# Reading a nanobody's interface with thiamine-phosphate synthase

The target was a bacterial thiamine-phosphate synthase, or possibly one domain of it: MMLKGLYVITDEFLIKDEELEEKVELAILGGAKIVQLRDKIFDYNKKFERAKRILKISKKYNTLLIINDDPILAKEVNADGVHLGKDEDYYFGFAREILRNKIVGVSCYGDLERAIKFQNLGADYVAFGSVFPTKTKKSDVLKTTEIFKWAKSLLKIPIVAIGGINYENAHILIKMGVDMIAVVSGVFSGDVYSNSKKLSSIFGRN

The starting binder was a nanobody of 112 residues: EVQLVESGGGLVQAGGSLRLSCVASGITGFPPEKAWYRQPPGNERDWVATIFRGLIYYADSVKGRFTVSRDNAKNTLYLQMNSLEPEDTATYYCWDYQNKIWGQGTLVTVSS

The two are predicted to dock like this:
Amino acid sequence: MMLKGLYVITDEFLIKDEELEEKVELAILGGAKIVQLRDKIFDYNKKFERAKRILKISKKYNTLLIINDDPILAKEVNADGVHLGKDEDYYFGFAREILRNKIVGVSCYGDLERAIKFQNLGADYVAFGSVFPTKTKKSDVLKTTEIFKWAKSLLKIPIVAIGGINYENAHILIKMGVDMIAVVSGVFSGDVYSNSKKLSSIFGRN
Amino acid sequence: EVQLVESGGGLVQAGGSLRLSCVASGITGFPPEKAWYRQPPGNERDWVATIFRGLIYYADSVKGRFTVSRDNAKNTLYLQMNSLEPEDTATYYCWDYQNKIWGQGTLVTVSS
């Protein structure tokens, strides 16, 4: 599968547990190509159960399931990969080893040197953000979107843009050559299908 | 309060062996998911080995030379290091996946 298009990230506060499958399916039907399960408050057994529920849907629609922060969970549920933040930097070698050819993505924030490093270590994609201000996280907004042009010229692996992205501001990122846009509330807050459809359409305009 | 204390570091000649210990305190039932990391002088911490649900994974650079084991009665995780090389010189840290804490580290120096 190609690492390109709308990348949706779950939030256990925006999506009630009983709505998980429904909301994820709506995001996929609207055009999402990658789903990240991001659980911050559940224990391992609950995360496993939730990952299995989403995996069933992602397999039905031939979409990718990425697990946030937990390479062991990703391996045990047979997800398509893992995404690692800076608190998980020390996990990269371990994740690469146990996941073999599965996807390992890395958050690089505004740090192009970090992105080059992890590409060379074997990451399958890198993410830059926060692109725009977001209510969830107020710090570390990128000083310029030019980092995406620089990254596109220097990196051979797919690039994800994340943070404060919505239908009105996403087009500039597509023009700069980003491969994926990652969204949480822009999809899962309000009408999930409609939000996903609008955001996915941006990739067709380019 | 959960604490991890590493010990067993020291100076050893190339080809020698050391056994590191990581003792966990303030933990009921000694959470099993742990890792060993090391930080060579002037470098970032590197992953060495992980034990998770009875499975043990090793970095390629130590595979065959290092062995993880544990003693549940003593709440202790071990790293047996054999055939040590100067490149193994580092401060070795224990990591607890459940509590997301590091120990303070134990220094291993391998002389040529």
């Amino acid at each position: 599968m190609m690492l390109k298009g709308l990348y949706v990230i779950t939030d256990e506060f925006l999506i009630k547990d009983e709505e998980l499958e429904e909301k994820v399916e709506l995001a996929i039907l609207g055009g999402a190509k990658i789903v990240q399960l991001r659980d911050k408050i559940f224990d391992y057994n609950k995360k496993f159960e939730r990952a299995k529920r989403i995996l069933k849907i992602s397999k039905k629609y031939n979409t990718l399931l990425i697990i946030n922060d937990d390479p062991i969970l990703a391996k045990e549920v047979n997800a398509d990969g893992v995404h690692l933040g800076k608190d998980e930097d020390y996990y990269f070698g371990f994740a690469r080893e146990i996941l073999r050819n599965k996807i390992v993505g890395v958050s690089c924030y505004g740090d192009l040197e970090r992105a080059i490093k992890f590409q060379n270590l074997g990451a399958d994609y890198v993410a830059f953000g926060s692109v725009f201000p977001t209510k969830t996280k107020k710090s570390d907004v990128l000083k310029t979107t030019e980092i995406f042009k620089w990254a596109k010229s220097l990196l051979k692996i797919p690039i994800v843009a994340i943070g404060g992205i919505n239908y009105e501001n996403a087009h500039i990122l597509i023009k700069m050559g980003v491969d994926m846009i990652a969204v949480v509330s822009g999809v899962f807050s309000g009408d999930v299908y409609s939000n996903s459809k609008k955001l996915s359409s941006i990739f067709g305009r380019n | 309060e959960v604490q991890l204390v590493e010990s067993g570091g020291g100076l050893v000649q190339a080809g020698g062996s050391l056994r590191l210990s990581c003792v966990a305190s303030g933990i009921t039932g000694f959470p099993p998911e742990k890792a060993w990391y090391r930080q060579p002088p002037g470098n970032e911490r590197d992953w060495v080995a992980t034990i998770f649900r009875g499975l043990i994974y090793y970095a390629d650079s130590v595979k065959g030379r290092f062995t993880v084991s544990r003693d549940n009665a003593k709440n202790t995780l071990y790293l047996q290091m054999n055939s040590l090389e100067p490149e193994d010189t580092a401060t070795y840290y224990c990591w607890d996946y459940q509590n997301k804490i590091w120990g303070q580290g134990t220094l291993v120096t391998v002389s040529s």

The site was mostly helical, with target Y44, I72, Y90, Y91, F94 and I98 offering aromatic or greasy surface among charged residues such as E76, E88 and E97. Residues are numbered sequentially along each chain, not by an antibody scheme.

Every structure and outcome here came from a model's prediction rather than an experiment. Each step modified the current lead, the best design up to that point, and was compared with it.

## 1. Y57M

We began in the binder's CDR2 with Y57M, replacing a tyrosine that rested against target F94 and I98. The substitution was predicted to be very harmful. The model could no longer place the binder reliably, perhaps because a flexible methionine covered this patch less well than a broad ring.

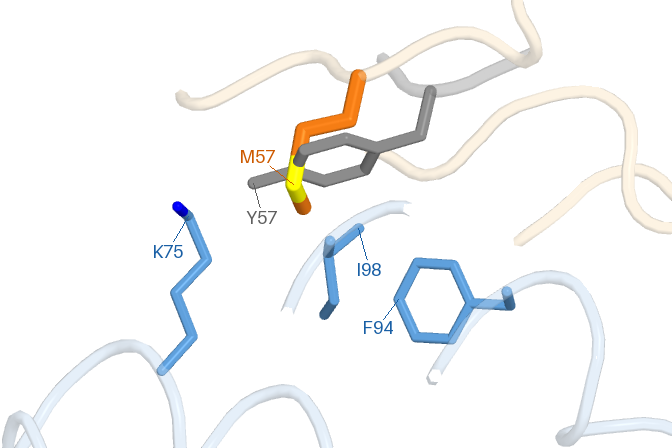
Y57M is shown near target K75, F94 and I98, with the old side chain gray, the new one orange and target residues blue. Throughout, dashed lines are the polar contacts of just the one model drawn; the text follows the consensus of the predictions, so the two can differ.

## 2. F52E and Y97L

Binder F52, in CDR2, touched target Y44 and I72, while binder Y97, in CDR3, lay against target Y91. Together, F52E and Y97L were predicted to be harmless but no improvement, so neither was kept.

The glutamate gave up Y44, retained I72 and hydrogen-bonded to Y91, which the leucine still touched. Binder R53 also gained a salt bridge with target D70. These polar contacts may have offset the lost packing.

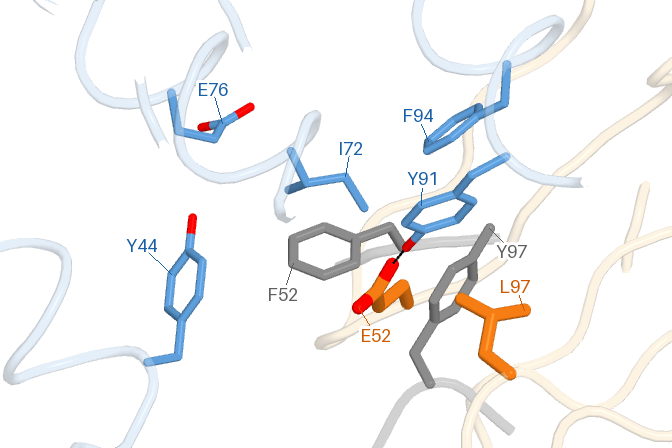
F52E and Y97L are shown with target Y44, I72, E76, Y91 and F94.

## 3. R53M

Next came R53M, at a CDR2 arginine that leaned on target Y44 and formed a salt bridge with target E76. This was predicted to be severely harmful, and no dependable pose emerged. Methionine is long but uncharged, which suggested that arginine's polar tip mattered here.

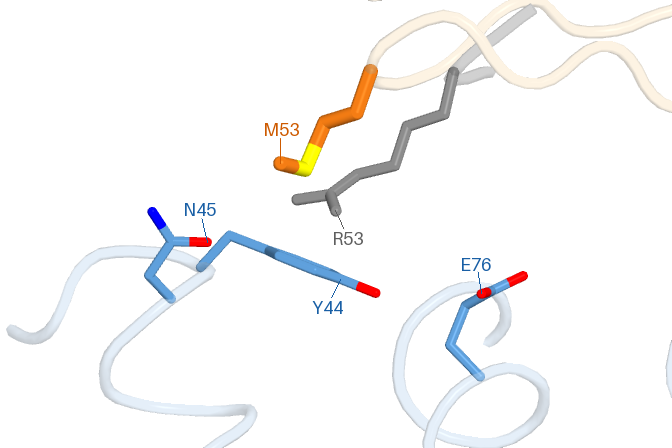
R53M is shown with target Y44, N45 and E76.

## 4. F52I and R53Y

F52I and R53Y changed the neighboring binder residues that shared target Y44 and reached target I72 and E76, respectively. The pair was predicted to be harmful. With the binder's placement uncertain, neither contacts nor blame could be assigned to either substitution.

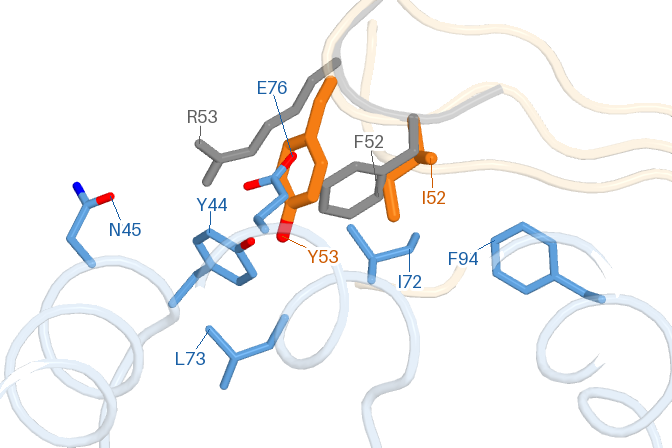
F52I and R53Y are laid onto the earlier design's pose, near target Y44, N45, I72 and E76.

## 5. Y58V

Binder Y58, in CDR2, only grazed target E97. Replacing it through Y58V was predicted to be helpful, and this design became the current lead.

Valine made just as little contact, but binder Y57 gained a hydrogen bond to target E76. Binder D60 now packed against target E97 and made a backbone hydrogen bond with it, while binder K63 lost its salt bridge to that residue. The benefit was probably indirect, since valine favors extended strands and may have helped seat its neighbors.

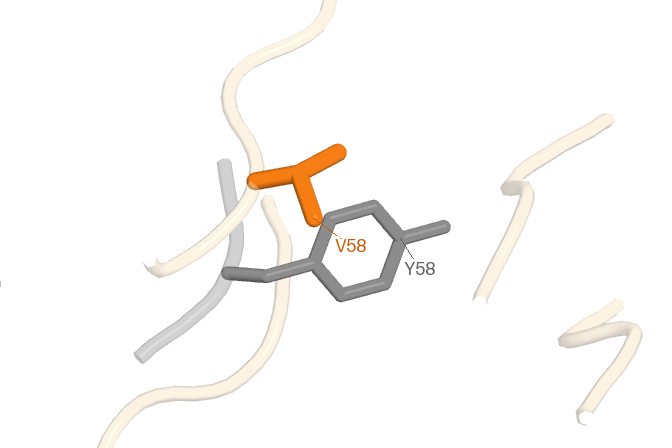
Y58V is shown with no target residue close enough to draw.

## 6. Y57F

Y57F removed the hydroxyl from a binder tyrosine that now touched target K75, F94 and I98 and hydrogen-bonded to target E76. The change was predicted to be harmful and was set aside.

Phenylalanine kept the packing and added target I72, but could not make the hydrogen bond. Links from binder E44 to target K117 and binder R53 to target N45 also disappeared. Those losses apparently outweighed the gains, which included a salt bridge from binder K100 to target D87.

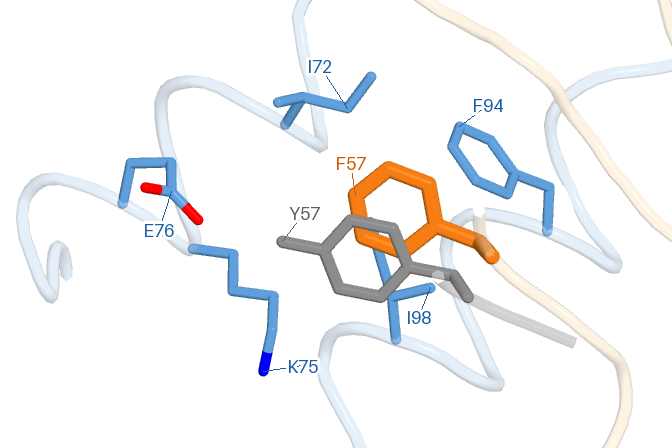
Y57F is shown with target I72, K75, E76, F94 and I98.

## 7. Y57F and Y97R

This step paired Y57F, at the same tyrosine over target K75, E76, F94 and I98, with Y97R, at the CDR3 tyrosine against target Y91. The combination was predicted to be very helpful, and both substitutions entered the current lead.

Binder F57 packed as in step 6. Binder R97 kept Y91, formed a salt bridge with target E88 and hydrogen-bonded to the backbone of target D69. In CDR1, binder E33 gained packing against target I72 and Y91 and a hydrogen bond to the latter.

Only Y97R separated this design from step 6, so the arginine made the difference, probably by laying its stem against a ring while its charge reached an acidic pocket. Whether it needed F57 was untested.

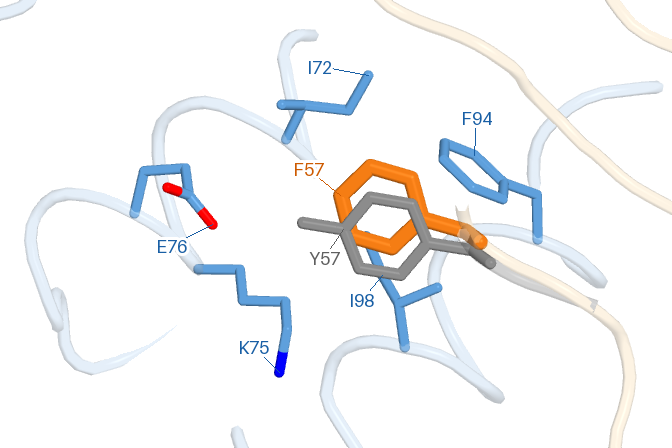
Y57F is shown with target I72, K75, E76, F94 and I98.

## 8. E33S and R53D

E33S shortened the binder glutamate touching target I72 and Y91, and R53D reversed the charge of a residue now hydrogen-bonded to target N45. Together they were predicted to be strongly harmful. Serine scarcely reached Y91, and aspartate made no lasting contact. Both were plausibly too short, though their effects could not be separated.

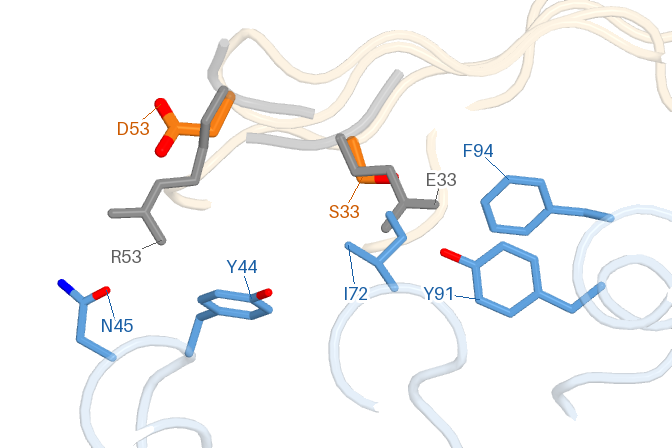
E33S and R53D are shown with target Y44, N45, I72, Y91 and F94.

## 9. F57K and R97K

Binder F57 covered target I72, K75, F94 and I98, and binder R97 engaged target D69, E88 and Y91. Making both lysine, F57K and R97K, was predicted to be highly harmful and left the pose unresolved. Either could have been responsible, as lysine lacks both phenylalanine's ring and arginine's flat hydrogen-bonding head.

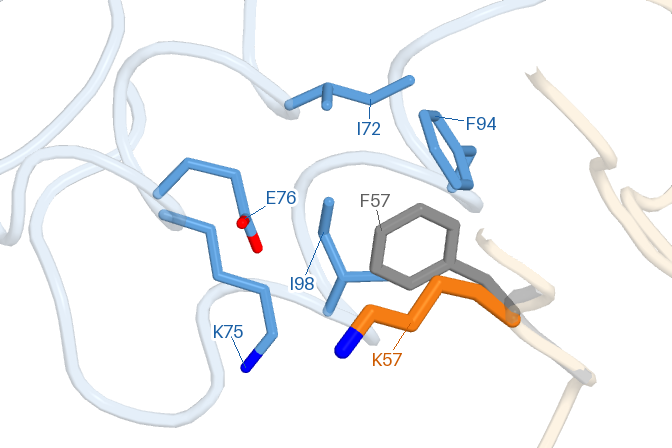
F57K is laid onto the earlier design's pose, near target I72, K75, E76, F94 and I98.

## 10. T50A and R53V

T50A trimmed a CDR2 threonine touching target F94, while R53V replaced the binder's hydrogen-bond partner for target N45. The prediction was that this pair was very harmful.

Alanine lost steady contact, and binder E33 let go of target I72 and Y91. Valine did pack against target Y44 and I72, but such gains apparently could not replace what was lost.

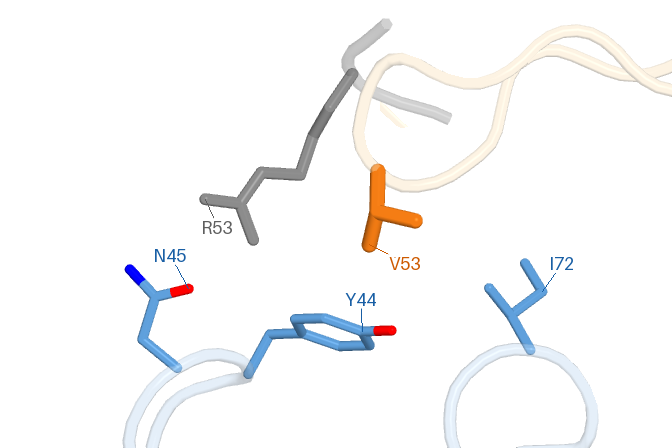
R53V is shown with target Y44, N45 and I72.

## 11. F52M and A59R

F52M changed the binder ring against target Y44 and I72, and A59R enlarged a CDR2 residue that just brushed target E97. These substitutions were predicted to be harmful.

Methionine kept both partners, arginine still hardly met E97, and binder W47 lost target I98. Such small contact changes did not clearly explain the outcome.

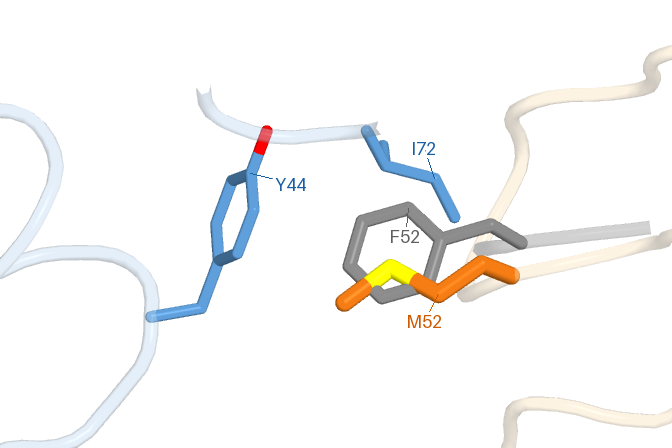
F52M is shown with target Y44 and I72.

## 12. F52Y and R53G

F52Y added a hydroxyl to that same binder ring, and R53G removed the side chain bonded to target N45. This combination was predicted to be harmful. Tyrosine still touched target Y44 and I72, whereas glycine had no steady contact. Losing arginine was the likelier cause, given step 3, but this step did not isolate it.

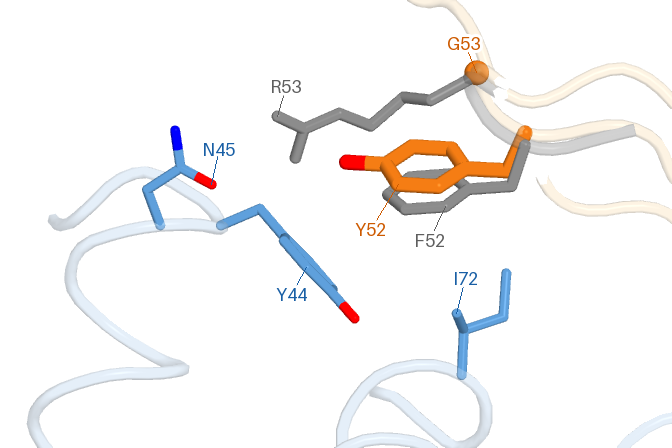
F52Y and R53G are shown with target Y44, N45 and I72.

## 13. F30P and G54E

Neither binder F30, in CDR1, nor binder G54, in CDR2, touched the target consistently. F30P and G54E were together predicted to be helpful, and both joined the current lead.

The new residues also stayed clear of the target, but binder R53 regained the packing against target Y44 that it had lost in step 7. Either substitution may have steadied a loop, since proline restricts the backbone and glutamate allows less freedom than glycine.

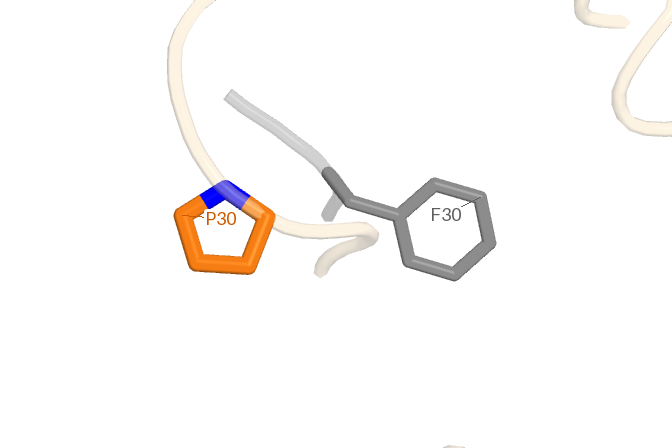
F30P is shown with no target residue near enough to draw.

## 14. T50N and F57H

T50N and F57H altered two binder residues against target F94, the second also touching target I72, K75 and I98. The model predicted the pair to be harmful.

Asparagine kept F94, but histidine retained only F94 and I98, and binder W47 lost I98. More polar side chains probably suited this greasy patch less well.

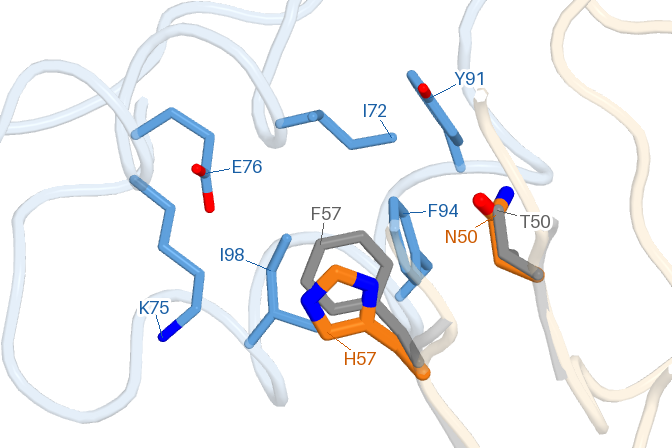
T50N and F57H are shown with target I72, K75, Y91, F94 and I98.

## 15. E33V

Binder E33 packed against target I72 and Y91 and hydrogen-bonded to Y91. On its own, E33V was predicted to be harmful. Valine kept only I72, and binder W47 lost target I98. As with serine earlier, the replacement seemed to lack the reach to engage Y91.

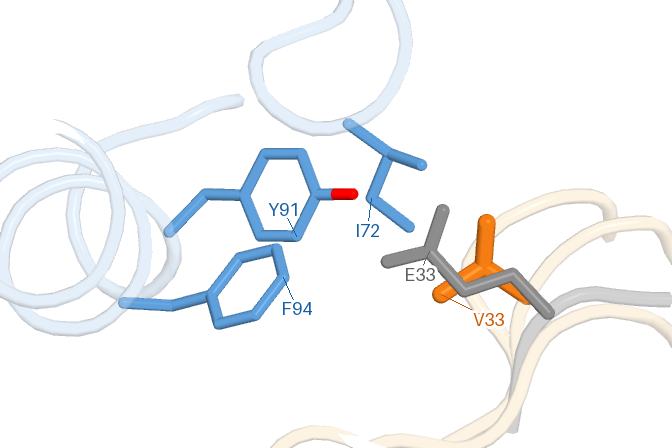
E33V is shown with target I72, Y91 and F94.

## 16. F52L

F52L exchanged the binder ring touching target Y44 and I72 for a branched side chain. It was predicted to be very harmful.

Leucine held I72 but lost Y44. Glutamate had also lost Y44 in step 2, though on an earlier lead and with a second substitution and new polar contacts. Leucine may have suffered because it offered nothing in exchange.

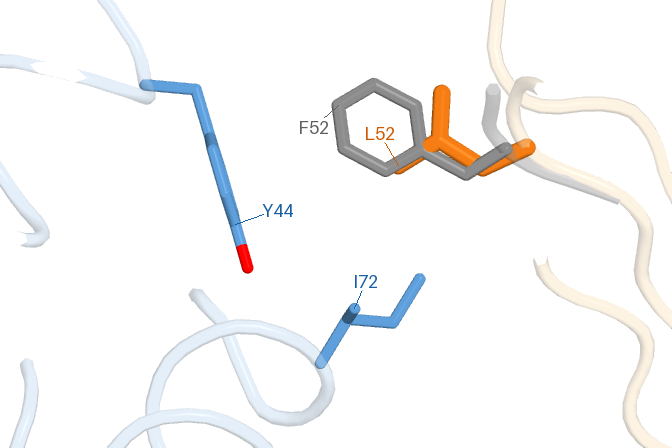
F52L is shown with target Y44 and I72.

## The resulting design

The best design came from step 13 and carried F30P, G54E, Y57F, Y58V and Y97R. It was predicted to be far better than the start, with a confidently modelled interface.

Its sequence was: EVQLVESGGGLVQAGGSLRLSCVASGITGPPPEKAWYRQPPGNERDWVATIFRELIFVADSVKGRFTVSRDNAKNTLYLQMNSLEPEDTATYYCWDRQNKIWGQGTLVTVSS

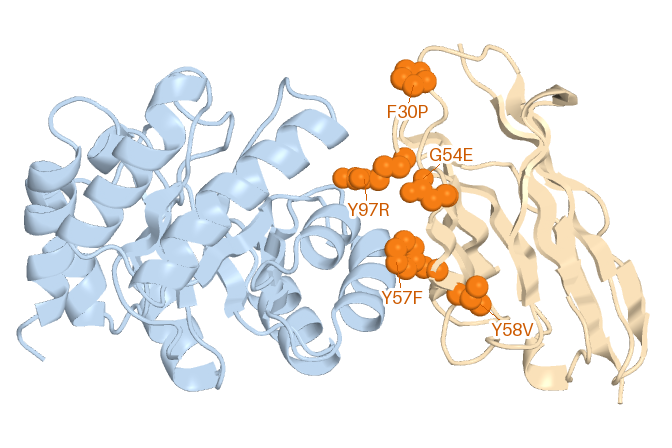
The final complex is shown with the target pale blue, the binder pale orange and side chains that differ from the start as orange spheres.

## What this target wants

The predictions favored a ring at binder position 57 over target I72, K75, F94 and I98, supported by binder W47 and T50, and phenylalanine at binder 52 against target Y44 and I72. Framework residues Y37, R45 and W102 surrounded target Y90, although they were never varied.

Around this packing, the predictions preferred long polar side chains on the binder: R97 for target D69, E88 and Y91, R53 for target Y44 and N45, and E33 for target I72 and Y91. Changes with little direct contact, such as binder V58 and the P30 and E54 pair, were also favored.

They argued against replacing binder R53, shortening binder E33, giving up the ring at binder 57 or putting leucine at binder 52. They also favored judging substitutions in context, since Y57F was disfavored alone yet belonged to the best design.